The target is a plasmid stabilization protein from Verrucomicrobiae.

Target sequence: MTYEFHPAAEQEYADAAHWYEDQVEGLGGRFAAAIGQAVMSILKEPGRFQHLGDGLRVFRLNRWPYKLYYGYDQGGSHIRIVCVMHQKRQPEYWMERLRR

Starting antibody Fv, with heavy (HC) and light (LC) chains each numbered sequentially: VH: QVQLQESGGDLVKPGGSLRLSCAASGFTFSDYWMNWVRQAPGKGLEWLSSISNDGDITNYADSVKGRFTISRDNAKNSLYLQMNSLRAEDTAVYYCARTYLEDDPFSPLGYWGQGTLVTVSS VL: QSALTQPPSASGSPGQSVTISCTGTSSDVGSQGWVSWYQQHPGKAPKLMIYEVSKRPSGVPDRFSGSKSGNTASLTVSGLQAEDEADYFCSSILVSLRTVFGGGTKLTVL

Here is the predicted structure of the unmutated complex.
């Protein structure tokens, strides 16, 4: 099984962490830790979290207004984080990432 | 006492293949992510690949993706690196390394082998 | 290639303190607590000195300390001793699970 983080999703994570650090010193690091725990949970049990159809799943961060959208095919050959999205946004802007 | 011992380094021609092994002892091998890191002579460290404790998850640096394959055999306490399509720039000392923390893909590399030299030359 | 920038050299006299910088981006050093430092003596494998920005593994003396501000991590070696003369590499682990290293800093004890 392979694991990838879409470059655009990595940038969304970095931007969010930077924004939190600008608000309060150390807050960006706490957000990064929460994303790391989410990745660890997905890697351990990639089929555990809410399925949205066509192998797309969502992990909702506890106590942060962010979601991780990821692809996980049946048979478990590949995990790809496609978006780190603020819960107030709409998903249409990242849907093309699912096409490769 | 944690021990890691690399073997299989050799002189090979460009385009050749080589398989490195790393024998582990002194800890429960199946509890830790394992890594390969290389260092060209007189140069810095370059991370190459990691593999999860059960072998299910693998990651590669762009410089080796598609040419190198990491694998492990937990029954034999062994880590492997299959290197294909070798190039002159692959000449380096190759280290196997265990994570400091168990079952943590974000852990730094707490224990390192002595390294094995791979030379790719005409 | 290294994504993290270190000065190529640093120096200090015995008993002094030396700080080595490691500058990255908001997507690595600036955003995460997965910054580590390795010491490497000539002909030897690297040794982990600092992890998670400022934590010391068991057996590493407390004169080695780490910190981070913005996109720059720092390793401080206080009470400098002759055996501290070595190469020092910073490292960060990305959310993609790729590890990146700095180019290394040669620390000379004068």
């Amino acid at each position: 099984m392979t694991y990838e983080f879409h470059p655009a999703a990595e940038q969304e994570y970095a931007d969010a962490a930077h924004w939190y650090e600008d608000q309060v010193e150390g807050l960006g690091g706490r957000f990064a830790a929460a994303i790391g725990q989410a990745v660890m949970s997905i890697l351990k049990e990639p089929g555990r979290f809410q399925h949205l159809g066509d192998g797309l799943r969502v992990f909702r961060l506890n106590r942060w207004p962010y979601k991780l959208y990821y692809g996980y095919d049946q048979g478990g050959s590949h995990i790809r984080i496609v978006c780190v999205m603020h819960q107030k946004r709409q998903p249409e802007y990242w849907m093309e990432r699912l096409r490769r | 006492q944690v021990q890691l011992q690399e073997s299989g380094g050799d002189l090979v021609k460009p385009g050749g293949s080589l398989r490195l092994s790393c024998a582990a002892s002194g800890f429960t091998f199946s509890d830790y992510w394992m890594n390969w890191v290389r260092q060209a002579p007189g140069k810095g460290l370059e991370w190459l690949s990691s593999i999860s404790n059960d072998g299910d998850i693998t990651n590669y640096a762009d410089s080796v993706k598609g040419r190198f394959t990491i694998s492990r055999d937990n029954a034999k306490n062994s880590l492997y690196l299959q290197m294909n399509s070798l190039r002159a720039e692959d000449t380096a000392v190759y280290y196997c390394a265990r994570t400091y923390l168990e079952d943590d893909p974000f852990s730094p590399l707490g224990y390192w082998g002595q390294g094995t030299l791979v030379t790719v030359s005409s | 290639q290294s994504a993290l920038t270190q000065p190529p050299s640093a120096s200090g006299s015995p008993g002094q303190s030396v700080t080595i910088s490691c500058t990255g981006t908001s997507s690595d050093v600036g955003s995460q607590g997965w910054v580590s430092w390795y010491q490497q003596h000539p002909g030897k494998a690297p040794k982990l000195m600092i992890y998670e920005v400022s934590k010391r593994p068991s057996g590493v003396p407390d004169r080695f300390s780490g910190s981070k501000s913005g996109n720059t991590a720092s390793l401080t070696v206080s009470g400098l001793q002759a055996e501290d003369e070595a190469d020092y590499f910073c490292s960060s682990i990305l959310v993609s699970l790729r590890t990146v290293f700095g180019g290394g800093t040669k620390l000379t004890v004068l």

All structures and changes in binding described here are predictions, not measurements.

## Variant 1: HC 58 and LC 96

Mutating HC threonine 58 to methionine and LC serine 96 to histidine sharply decreases predicted affinity. Originally, HC Thr58 grazes target Met1, and LC Ser96 sits by target Tyr3, Phe5 and Glu10. Larger side chains may not fit, but the variant cannot be placed reliably, so the cause is uncertain. The starting design stays.

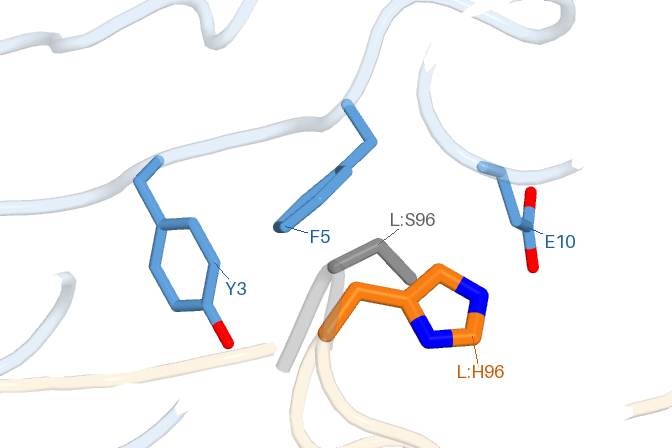
LC serine 96 to histidine near target Tyr3, Phe5 and Glu10, with the old side chain gray, the new one orange and the target blue. Here and below, any dashes link polar atoms that lie close in one sampled model; the text follows the consensus of the predictions, so the two can differ.

## Variant 2: HC 56 and LC 95

With HC aspartate 56 to asparagine and LC valine 95 to isoleucine, the antibody is expected to be a much stronger binder. Like valine, LC Ile95 makes a backbone hydrogen bond to target Tyr3 and rests against Phe5, Glu10 and Tyr13. It also reaches target Ile35 and Val39, plausibly filling a hydrophobic pocket better.

HC Asn56 keeps the backbone bond to target Met1, and LC Gln32 gains a hydrogen bond to target Tyr13. Either mutation could contribute, and the pair becomes the best design so far.

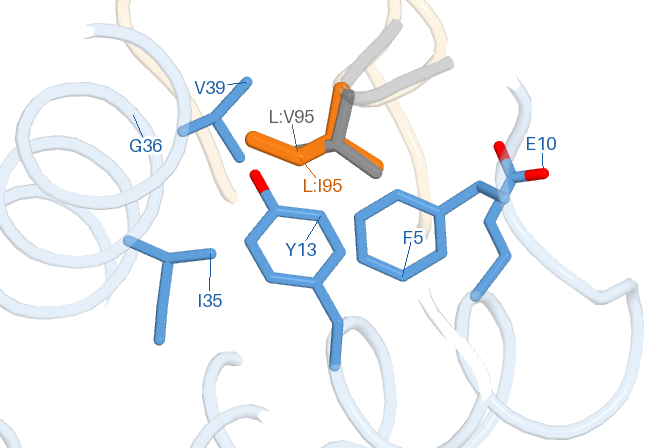
LC valine 95 to isoleucine among target Phe5, Tyr13, Ile35 and Val39.

## Variant 3: LC 95 and 96

Changing LC isoleucine 95 to proline and LC serine 96 to phenylalanine is predicted to be very damaging. No dependable binding geometry emerges. Proline constrains the backbone while phenylalanine adds bulk next door, which may distort the loop facing target Phe5 and Tyr13.

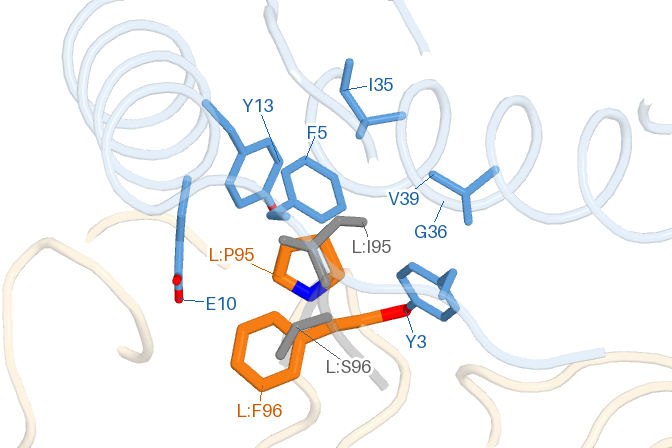
LC isoleucine 95 to proline and serine 96 to phenylalanine, with target Tyr3, Phe5 and Tyr13.

## Variant 4: LC 31 and 96

Predicted affinity is much lower with LC serine 31 to tyrosine and LC serine 96 to phenylalanine. Both rings find more contact than the serines did: LC Tyr31 with target Glu21, Gly28 and Gly29, and LC Phe96 with target Tyr3 through Phe5 and Glu10. But the antibody shifts, breaking the salt bridge between HC Asp103 and target Lys44. Making room for the rings seems to cost more than they return.

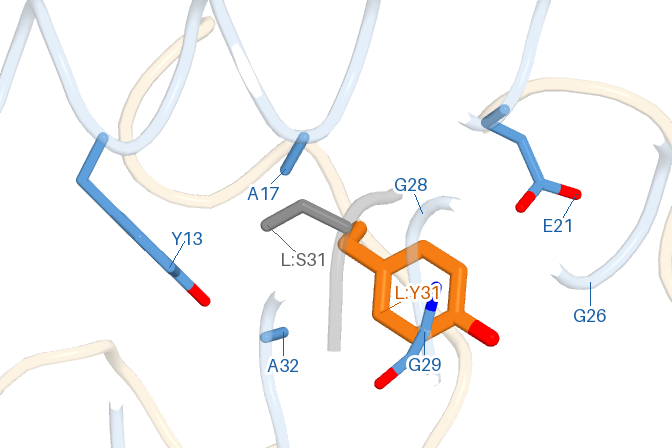
LC serine 31 to tyrosine beside target Glu21, Gly28 and Gly29.

## Variant 5: HC 58 and LC 95

Pairing HC threonine 58 to serine with LC isoleucine 95 to proline greatly decreases predicted affinity. HC Ser58 adds a backbone bond to target Tyr3, but LC Pro95 gives up isoleucine's packing against target Glu10, Ile35 and Val39. The antibody also moves and loses its salt bridge to target Lys44. An underfilled pocket is a likely contributor.

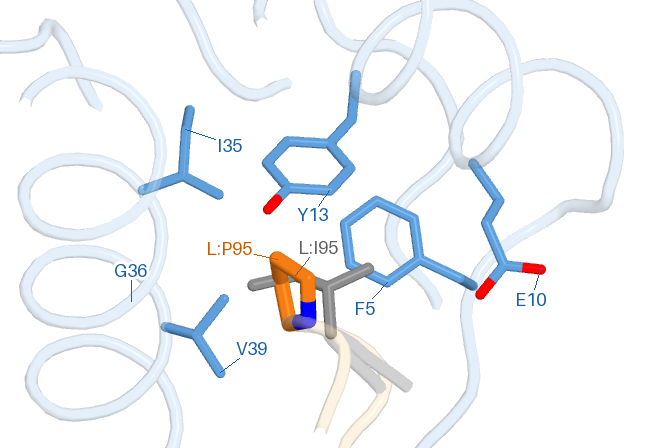
LC isoleucine 95 to proline among target Phe5, Tyr13, Ile35 and Val39.

## Variant 6: HC 30 and LC 95

The variant carrying HC serine 30 to aspartate and LC isoleucine 95 to threonine is expected to be a far weaker binder. Its placement on the target is uncertain. HC Ser30 has no consistent contact to lose, so suspicion falls on threonine, which is smaller and more polar than the isoleucine in that largely hydrophobic pocket.

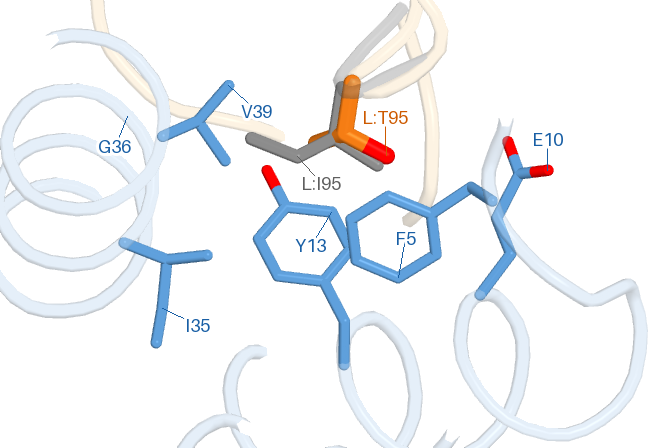
LC isoleucine 95 to threonine, overlaid on the earlier design's pose, with target Phe5, Tyr13 and Ile35.

## Variant 7: HC 59 and LC 97

Together, HC asparagine 59 to histidine and LC leucine 97 to phenylalanine are predicted to be highly damaging. HC His59 settles against target Tyr3, and LC Phe97 extends beyond leucine's contact with that residue to target Val39 and Met40. Meanwhile, HC Phe106 loses target Met40 and LC Trp34 loses target Gly36. The new rings may be displacing useful packing.

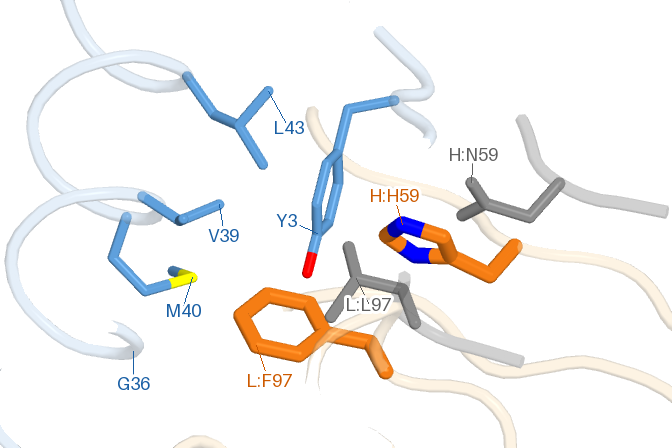
LC leucine 97 to phenylalanine and HC asparagine 59 to histidine, with target Tyr3, Val39 and Met40.

## Variant 8: HC 106 and LC 31

After HC phenylalanine 106 to methionine and LC serine 31 to alanine, predicted affinity decreases steeply. The phenylalanine lies against target Gly36 and Met40, whereas methionine only brushes Gly36. Glycine leaves a flat patch on a helix, which probably suits a ring better than a flexible chain. LC Ala31, like the serine, makes only glancing contact.

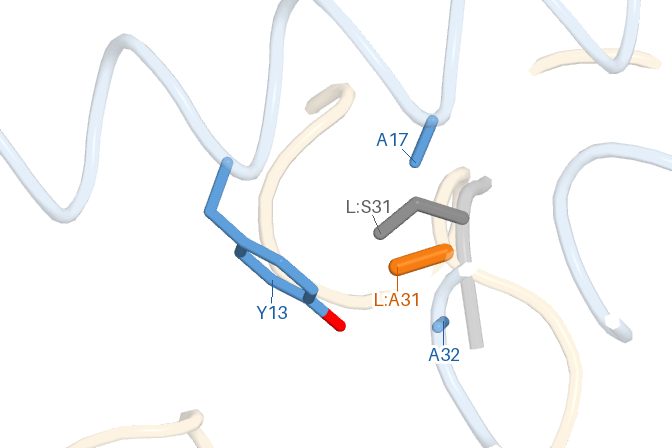
LC serine 31 to alanine near target Tyr13, Ala17 and Ala32.

## Variant 9: HC 57 and LC 96

The mutations HC isoleucine 57 to valine and LC serine 96 to threonine are predicted to be tolerated, leaving affinity about the same. HC Val57 trades target Met1 for Leu43, LC Thr96 leans on target Phe5, and LC Gln32 loses its bond to target Tyr13. Small gains and losses may cancel. Variant 2 remains the best design so far.

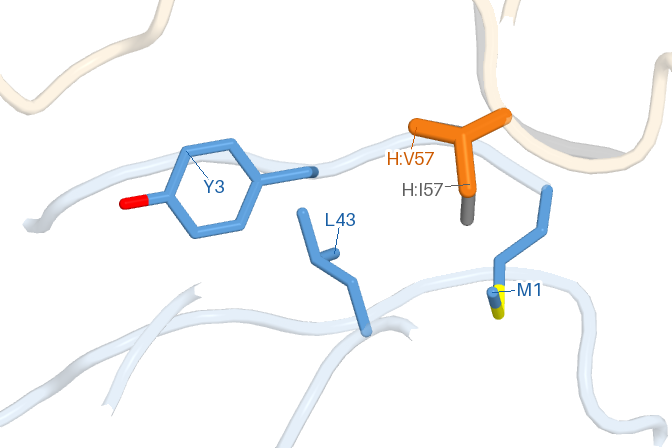
HC isoleucine 57 to valine, with target Met1, Tyr3 and Leu43.

## Variant 10: HC 58 and LC 32

With HC threonine 58 to glutamine and LC glutamine 32 to serine, predicted affinity increases. HC Gln58 keeps the backbone pairing with target Met1 and adds a side-chain hydrogen bond to that residue's backbone. LC Ser32 gives up the bond to target Tyr13, but LC Ser31 now nestles against that ring. The extra bond at the target's first strand may outweigh the loss, and both mutations carry forward.

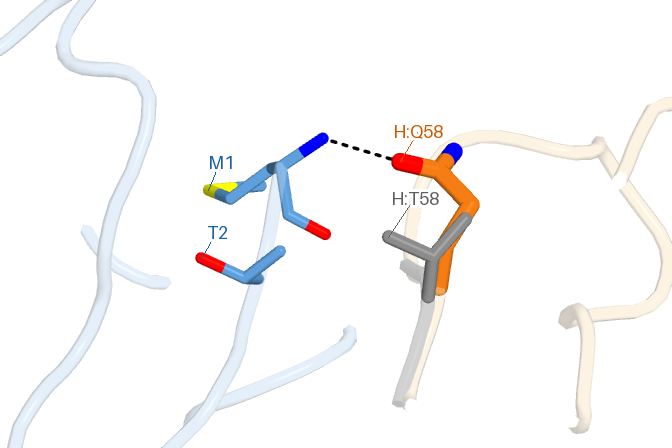
HC threonine 58 to glutamine beside target Met1 and Thr2.

## Variant 11: HC 108 and LC 96

Combining HC proline 108 to alanine with LC serine 96 to phenylalanine is expected to give a much weaker binder. Neither residue at HC 108 makes steady contact, though proline could help shape its loop. LC Phe96 wedges against target Tyr3, Gly36, Val39 and Met40. The antibody shifts and HC Phe106 loses target Met40, again suggesting crowding.

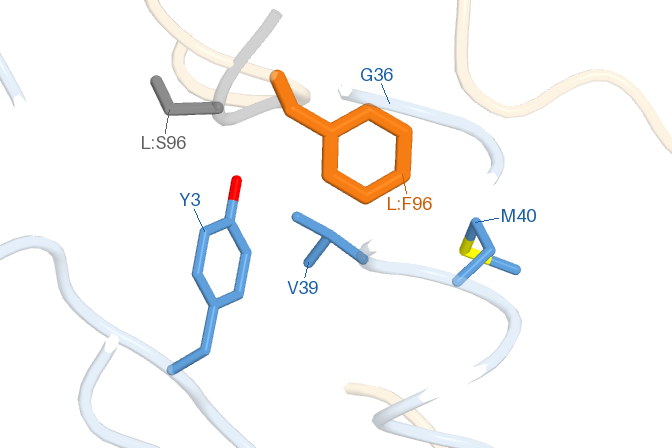
LC serine 96 to phenylalanine near target Tyr3, Val39 and Met40, with the old binder overlaid on the new pose.

## Variant 12: LC 31 and 96

LC serine 31 to tyrosine and LC serine 96 to phenylalanine return, now on variant 10, and predicted affinity is far lower. LC Tyr31 gains a backbone bond to target Gly29, while LC Phe96 reaches target Phe5, Tyr13, Ile35 and Val39, the usual partners of LC Ile95. The displaced heavy chain loses contacts with target Met1, which may help explain the drop.

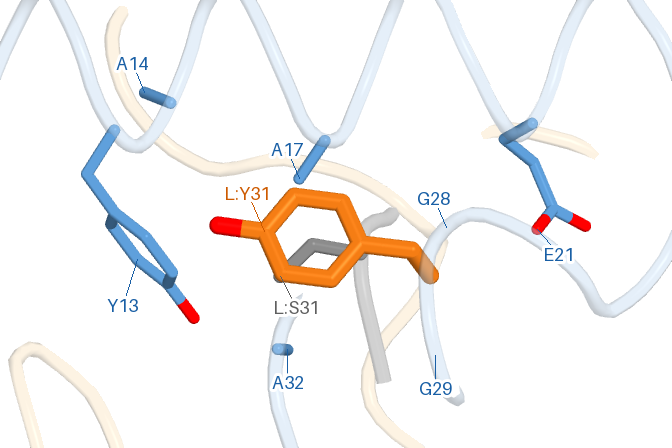
LC serine 31 to tyrosine near target Ala17, Glu21 and Gly29, with the old binder overlaid on the new pose.

## Variant 13: LC 94 and 96

Mutating LC leucine 94 to threonine and LC serine 96 to phenylalanine is predicted to be severely damaging. LC Leu94 only skims target Glu10, and the variant yields no trustworthy complex to inspect. The result fits the other LC Phe96 variants, although that mutation is never tested alone.

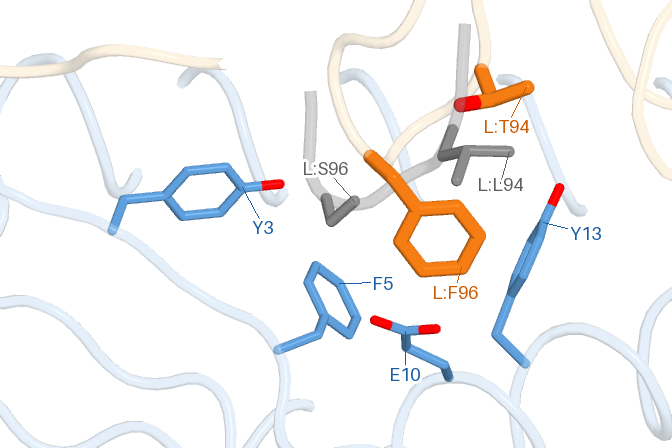
LC serine 96 to phenylalanine and leucine 94 to threonine, with target Tyr3, Phe5 and Glu10.

## Variant 14: HC 106 and LC 95

HC phenylalanine 106 to tyrosine plus LC isoleucine 95 to valine lowers predicted affinity. HC Tyr106 preserves the ring's contacts and adds target Val39, while LC Val95 no longer reaches target Ile35 or Val39. This mirrors variant 2 and supports a role for isoleucine's extra carbon, though tyrosine's hydroxyl could also carry a cost.

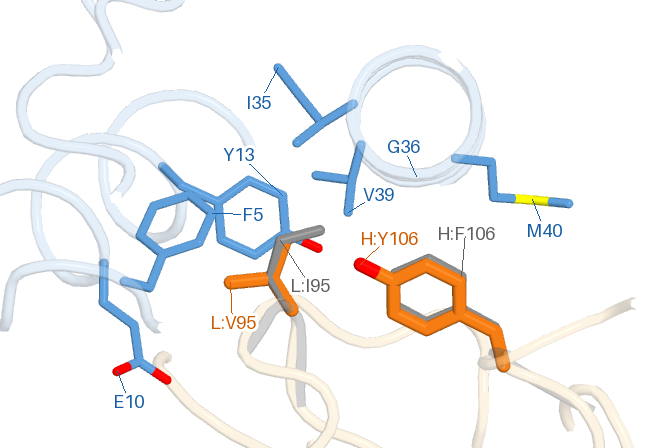
LC isoleucine 95 to valine and HC phenylalanine 106 to tyrosine, with target Ile35, Val39 and Met40.

## Variant 15: HC 56 and LC 94

With HC asparagine 56 to proline and LC leucine 94 to tyrosine, the design is expected to be a weaker binder. HC Pro56 retains the backbone bond to target Met1, but HC Gln58 loses its side-chain bond there, perhaps because proline restricts the loop. LC Tyr94 stays as peripheral as leucine.

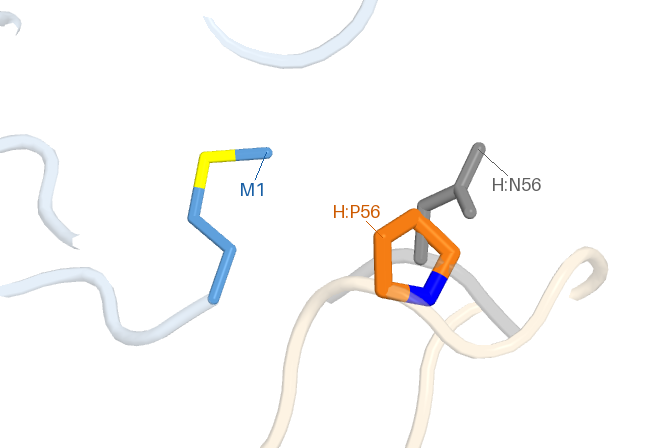
HC asparagine 56 to proline beside target Met1.

## Variant 16: HC 105 and LC 31

Changing HC proline 105 to alanine and LC serine 31 to glutamate is predicted to be advantageous. HC Ala105 still contacts target Met40. LC Glu31 exchanges serine's partners, target Tyr13 and Ala14, for Ala17, His18, Glu21 and Gly28. This broader contact may offset repulsion from target Glu21, or alanine may relax the heavy-chain loop. This is now the best design so far.

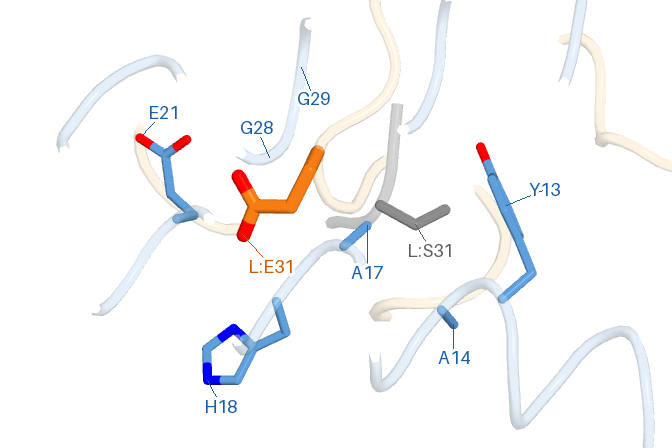
LC serine 31 to glutamate among target Ala17, His18, Glu21 and Gly28.

## Variant 17: HC 57 and LC 97

After HC isoleucine 57 to methionine and LC leucine 97 to histidine, predicted affinity is much lower. HC Met57 adds target Thr2 and Tyr3, LC His97 adds target Leu43, and LC Glu31 moves off target Glu21 and Gly28. These contacts do not clearly explain the drop, though burying polar histidine among hydrophobic residues could be costly.

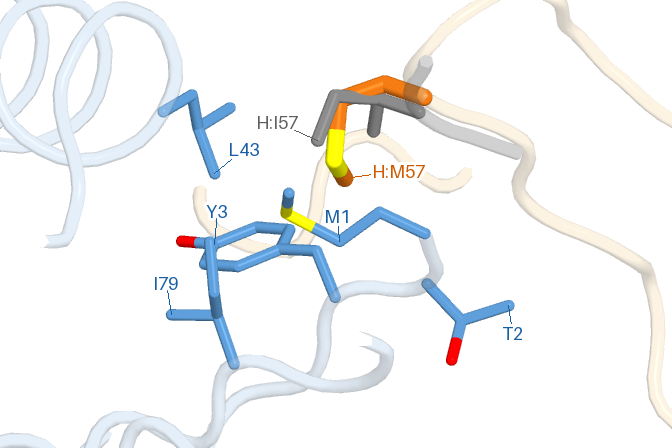
HC isoleucine 57 to methionine, with target Met1, Thr2, Tyr3 and Leu43.

## What this target wants

The best design overall is variant 16, with far higher predicted affinity than the start. It carries HC Asn56, Gln58 and Ala105, and LC Glu31, Ser32 and Ile95.

Final sequence: VH: QVQLQESGGDLVKPGGSLRLSCAASGFTFSDYWMNWVRQAPGKGLEWLSSISNDGNIQNYADSVKGRFTISRDNAKNSLYLQMNSLRAEDTAVYYCARTYLEDDAFSPLGYWGQGTLVTVSS VL: QSALTQPPSASGSPGQSVTISCTGTSSDVGESGWVSWYQQHPGKAPKLMIYEVSKRPSGVPDRFSGSKSGNTASLTVSGLQAEDEADYFCSSILISLRTVFGGGTKLTVL

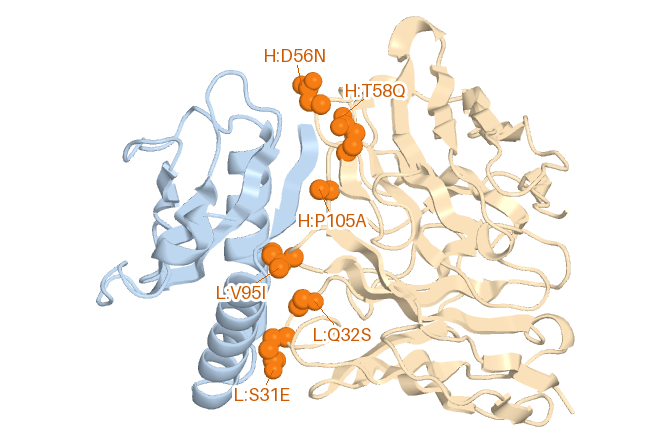
The final complex, with the target pale blue, the binder pale orange and the mutated side chains as orange spheres.

Because mutations come in pairs, individual preferences are inferences. The predictions favor a hydrophobic core: isoleucine at LC 95 among target Phe5, Tyr13, Ile35 and Val39, leucine at LC 97 against target Tyr3, and the rings of HC Phe106 and LC Trp34 over the helix around target Gly36.

Around that core, they favor hydrogen bonds from HC Asn56 and Gln58 to the backbone of target Met1, the salt bridge from HC Asp103 to target Lys44, and a long, flexible glutamate at LC 31 reaching target Ala17 and His18.

They favor keeping LC 96 small, as serine or threonine, and avoiding rings at LC 96 and 97, shorter or polar residues at LC 95, and loss of the ring at HC 106. Added bulk that pushes the antibody out of position consistently comes with lower predicted affinity, even when it makes new contacts.